The target was the IS66 family insertion sequence element accessory protein TnpB.

Target sequence: MLRPSNEVQVFLYVQPVDMRKSIDGLSALVEQEMALSPSMAALFVFCNRGRDKIKLLCWERNGFIVWYKRLEKQRFRWPSSHETLSLTGQELNWLLDGFDLFNNQPHSRVYFESVT

Starting antibody Fv, numbered sequentially along each chain: VH: QVQLVQSGAEVKKPGSSVKVSCKASGGNFSNYSIHWVRQAPGQGLEWMGIIVISKDKAYYNQRFKGRVTITADESTSTAYMELSSLRSEDTAVYYCARGANPLSEDDTMDVWGQGTLVTVSS VL: DIVMTQTPLSLSVTPGQPASISCRSSQSLQDSEGDDYLHWYLQKPGQSPQLLIYEVSYRESGVPDRFSGSGSGTDFTLKISRVEAEDVGVYYCMQSTKRPHTFGQGTKLEIK

All structures described here were computed, and the effects on binding are estimates that have not been tested by experiment.

The first mutant carried VH N101V/VL Y58W, and its predicted affinity for the target improved. In CDR-H3, the asparagine had rested against target V17 and D18, and valine extended this contact to target P16 and R49. In CDR-L2, tryptophan stayed against target D52 and R75 but gave up the tyrosine's hydrogen bond to D52 and its contact with target G50. Elsewhere, VH L103 and S104 gained packing, while VH P102 drew away from target Q15 and VH N31 and A100 lost hydrogen bonds. Better packing may have outweighed the polar losses, although neither substitution could be credited alone. The double mutant became the parent sequence, against which later mutants were compared.

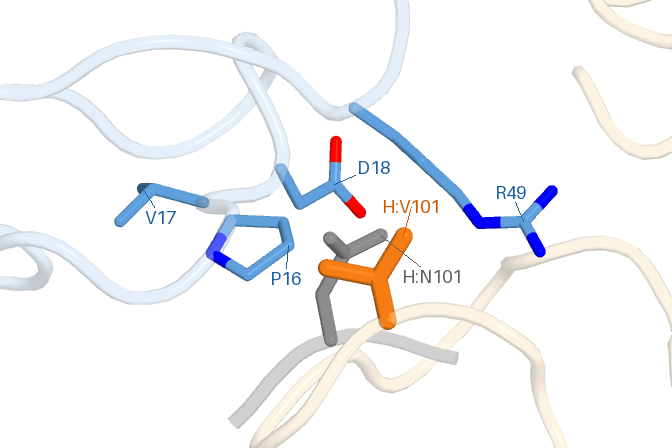
VH N101V is shown with target P16, V17, D18 and R49, with the old side chain in gray, the new one in orange and the target residues in blue. Throughout, dashed lines are the polar contacts of just the one model drawn; the text goes by what most predictions agree on, which may be fewer bonds.

Modeling suggested that VH L103K/VL Y37W severely hindered recognition of the target. In the parent sequence, VH L103 of CDR-H3 lay against target E33 in a helix and made a backbone hydrogen bond to target K21, while VL Y37 of CDR-L1 leaned on target R20. The mutant could not be placed reliably on the target, so its contacts were unknown. A lysine near target K21 may have been repelled, or the larger ring may have crowded target R20. Neither substitution was kept.

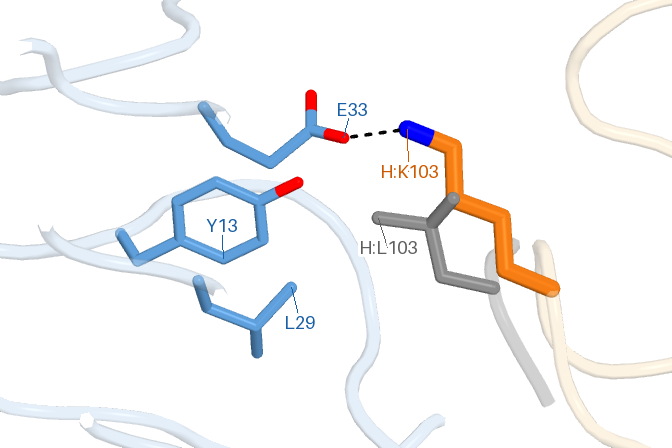
VH L103K is shown with target Y13, L29 and E33.

With VL G34P/S96V, the target was expected to be held far more weakly. VL G34 in CDR-L1 had only grazed target R70, whereas VL S96 in CDR-L3 had hydrogen-bonded to target R20 through both backbone and side chain. No dependable complex emerged for the mutant. Valine lacks the serine hydroxyl, and proline forbids many backbone conformations open to glycine, so either change could have been responsible. The parent sequence was retained.

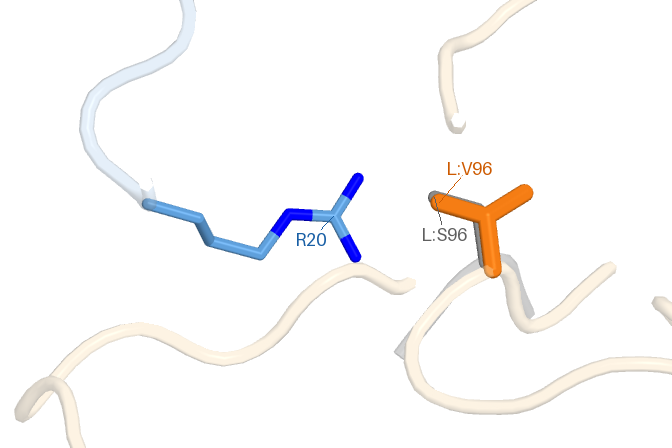
VL S96V is shown beside target R20.

After VL D35W, the computed affinity was much lower. This CDR-L1 aspartate had formed salt bridges with target K53 and R70 and a hydrogen bond with target Y68, all on strands of the target. The mutant's binding geometry was too uncertain to interpret, but a bulky neutral ring cannot reproduce such charge pairing. A small acidic residue appeared well matched to this basic patch, and the aspartate stayed.

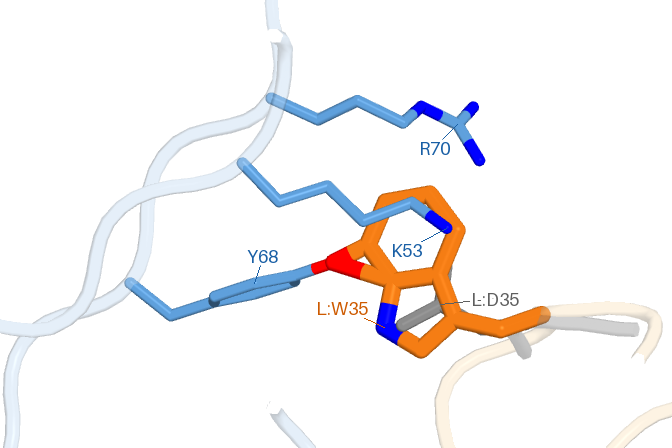
VL D35W is shown with target K53, Y68 and R70.

The substitution VH T108E made the antibody a better predicted binder. The threonine in CDR-H3 had made no lasting contact with the target, whereas glutamate lay along target R49 and formed a salt bridge with it. Its greater reach and negative charge probably suited this loop arginine. VL W58 also gained contact with target G50, although the salt bridges from VH D110 to target R49 and from VL D35 to target K53 disappeared. VH T108E was incorporated into the parent sequence.

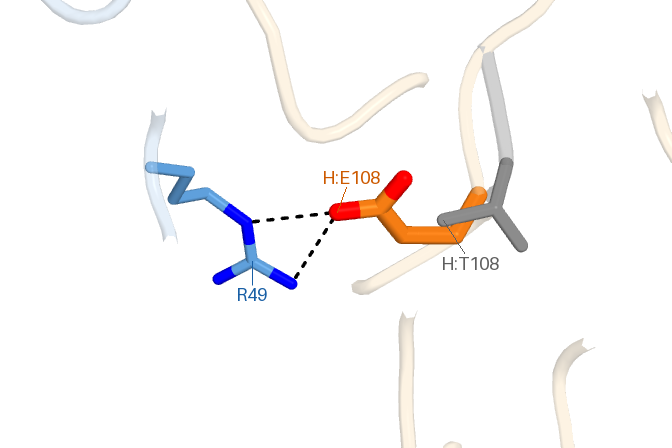
VH T108E is shown beside target R49.

The next mutant carried VH E108P, and its predicted affinity worsened sharply. Proline lost both the packing and the salt bridge with target R49. VH A100 and D110 picked up contacts with that arginine, but the positive charge of VH R98 now lay close to it as well. Since threonine had also lacked a steady contact here, the size of the loss may have reflected a constrained loop and charge repulsion in addition to the missing carboxylate. Glutamate was kept.

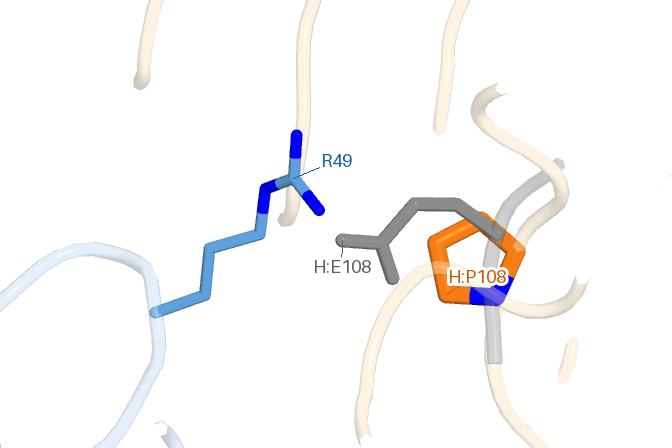
VH E108P is shown beside target R49.

The calculations indicated that VH V101S greatly impaired recognition. Valine had nestled among target P16, V17, D18 and R49, and with serine the model found no trustworthy arrangement of the complex. Serine is smaller and more polar, and it probably failed to cover the nonpolar surface of this site. That reading agreed with the earlier gain when valine replaced asparagine as part of a pair. Valine remained in the parent sequence.

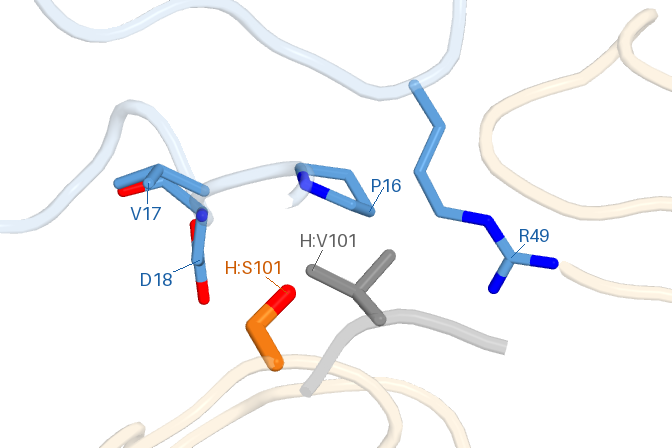
VH V101S is shown with target P16, V17, D18 and R49.

With VL Y54E in place, the antibody was predicted to hold the target more weakly. This framework tyrosine had covered target R49 and G50. Glutamate still touched the arginine, adding a salt bridge to it and a hydrogen bond to the backbone of the glycine. VH D110 also regained its salt bridge with target R49, but VH E108 no longer packed there. The polar gains apparently did not repay the loss of a broad aromatic surface, and the substitution was set aside.

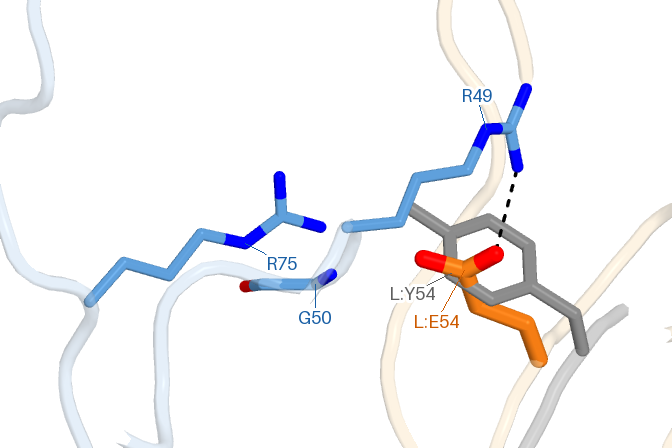
VL Y54E is shown with target R49, G50 and R75.

Following VL Y54D, the modeled affinity was lower than that of the parent sequence. The shorter acid formed a salt bridge with target R49 but preserved none of the tyrosine's packing. As before, VH D110 paired with the arginine and VH E108 lost its packing against it. The two acidic mutants together suggested that the ring was worth more at this position than an added charge, and tyrosine was retained.

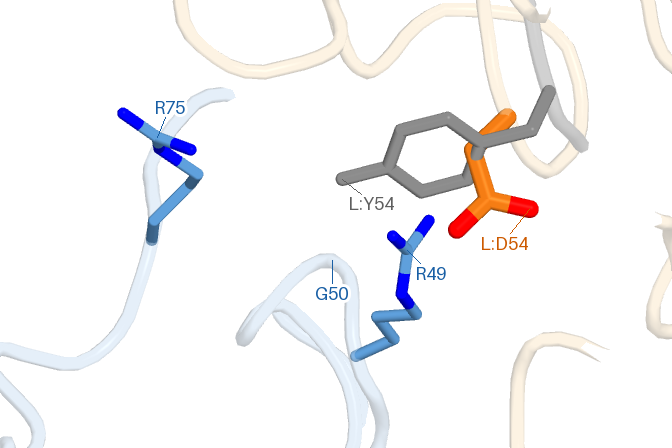
VL Y54D is shown with target R49, G50 and R75.

VL W58H yielded an antibody expected to bind the target better. Tryptophan had rested on the target loop residues G50, D52 and R75. Histidine kept the packing against G50 and D52 and formed hydrogen bonds with D52 and R75. A compact ring able to donate and accept hydrogen bonds plausibly suited a site presenting both an acid and a base. The original tyrosine had hydrogen-bonded only to target D52, though it was never compared directly with histidine. VL H58 was carried forward.

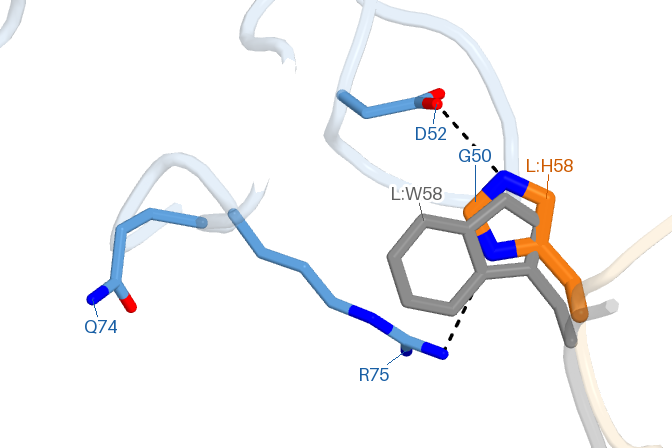
VL W58H is shown with target G50, D52, Q74 and R75.

For the mutant VL G34E, predicted affinity was essentially maintained. Glycine and glutamate made the same backbone hydrogen bond to target R70, and the new carboxylate found no partner. An interaction made through the main chain can survive a change of side chain, which probably explained the tolerance. With no clear advantage to glutamate, the parent sequence kept glycine.

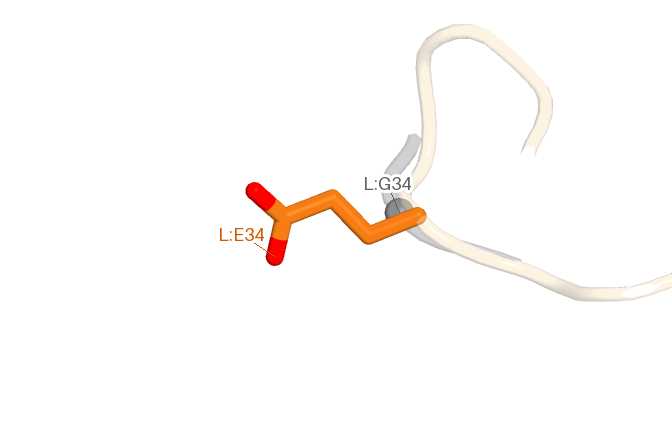
VL G34E is shown with no target residue near enough to be drawn.

According to the model, VH A100E hindered recognition of the target. The CDR-H3 alanine had touched target R49, and glutamate preserved this contact while adding a salt bridge. VH V101 gained packing against target P16 and R49, and VH D110 also paired with the arginine. These gains did not explain the result. One possibility was that another acid was costly around an arginine already served by VH E108 and VL E60. The substitution was not adopted.

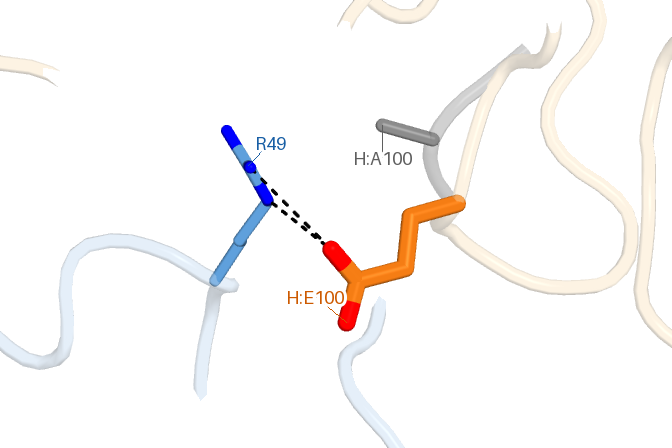
VH A100E is shown beside target R49.

An antibody bearing VL E60Y was expected to hold the target less tightly. The CDR-L2 glutamate had formed a salt bridge with target R49, whereas tyrosine merely lay against it. The salt bridge from VH E108 was lost too, although VH D110 formed one and VH A100 gained a backbone hydrogen bond to the same arginine. In contrast to VL position 54, this position seemed to need charge more than aromatic surface. The parent sequence was unchanged.

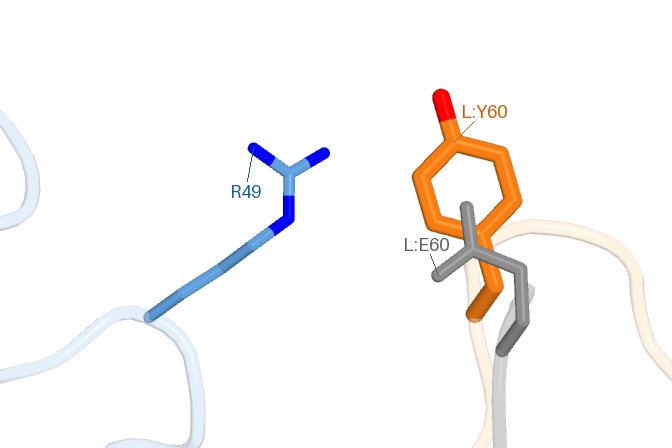
VL E60Y is shown beside target R49.

After VH A100P, the estimated affinity was lower. Proline touched target R49 as alanine had, and VH V101 gained contact with that residue, so the contacts offered no evident cause. Proline may have restricted the CDR-H3 backbone unfavorably. Alanine, which had fared better than both replacements, was kept.

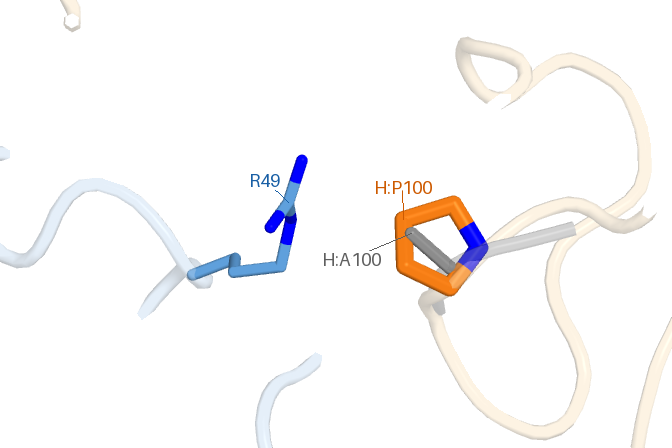
VH A100P is shown beside target R49.

The combination VH A100E/VL E33F made the antibody a far worse predicted binder. VH E100 again added a salt bridge with target R49. In CDR-L1, VL E33 had paired with target K55 and rested against target Y68; phenylalanine touched both but could not keep the salt bridge. Among other shifts, VH L103 lost contact with target E33. Because VH A100E alone had done less harm to the same parent sequence, the further loss probably came from VL E33F and its missing charge. Neither substitution was retained.

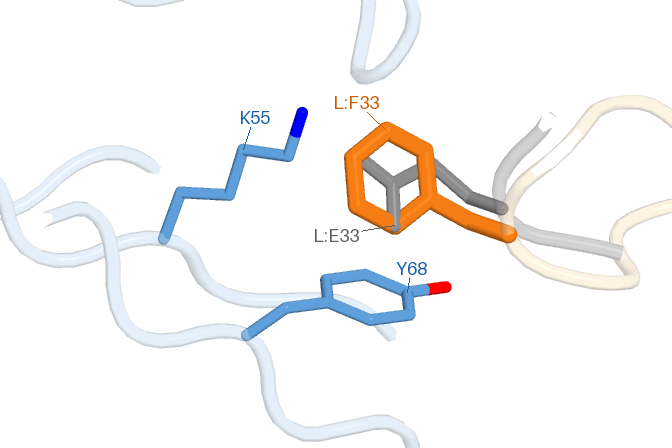
VL E33F is shown with target K55 and Y68.

The best design of the series differed from the start by VH N101V/T108E and VL Y58H. It was predicted to bind far better than the starting antibody, and its interface was modeled with moderate confidence.

Final sequence: VH: QVQLVQSGAEVKKPGSSVKVSCKASGGNFSNYSIHWVRQAPGQGLEWMGIIVISKDKAYYNQRFKGRVTITADESTSTAYMELSSLRSEDTAVYYCARGAVPLSEDDEMDVWGQGTLVTVSS VL: DIVMTQTPLSLSVTPGQPASISCRSSQSLQDSEGDDYLHWYLQKPGQSPQLLIYEVSHRESGVPDRFSGSGSGTDFTLKISRVEAEDVGVYYCMQSTKRPHTFGQGTKLEIK

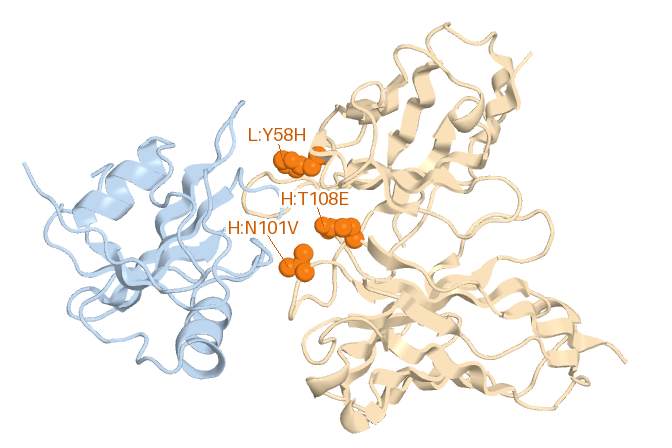
The final complex is shown with the target in pale blue, the antibody in pale orange and the side chains that differ from the start as orange spheres.

Overall, the predictions favored a binder that surrounded target R49 with a mixture of charge and packing: glutamates at VH 108 and VL 60, an aromatic ring at VL 54 and a small alanine at VH 100. They favored a compact nonpolar residue at VH 101 against target V17 and D18, and a hydrogen-bonding histidine at VL 58 beside target D52 and R75. Acidic residues at VL 33 and 35 suited the basic strand surface formed by target K53, K55 and R70. VH L103, VL Y37 and VL S96 engaged target R20 and K21 and appeared worth preserving, although they were altered only in double mutants.

The predictions disfavored proline at VH 100 or 108, serine at VH 101, and aromatic rings in place of the acids that paired with the target's basic residues. They also disfavored further acids at VL 54 or VH 100, where a new salt bridge to an already engaged target R49 came with weaker computed binding.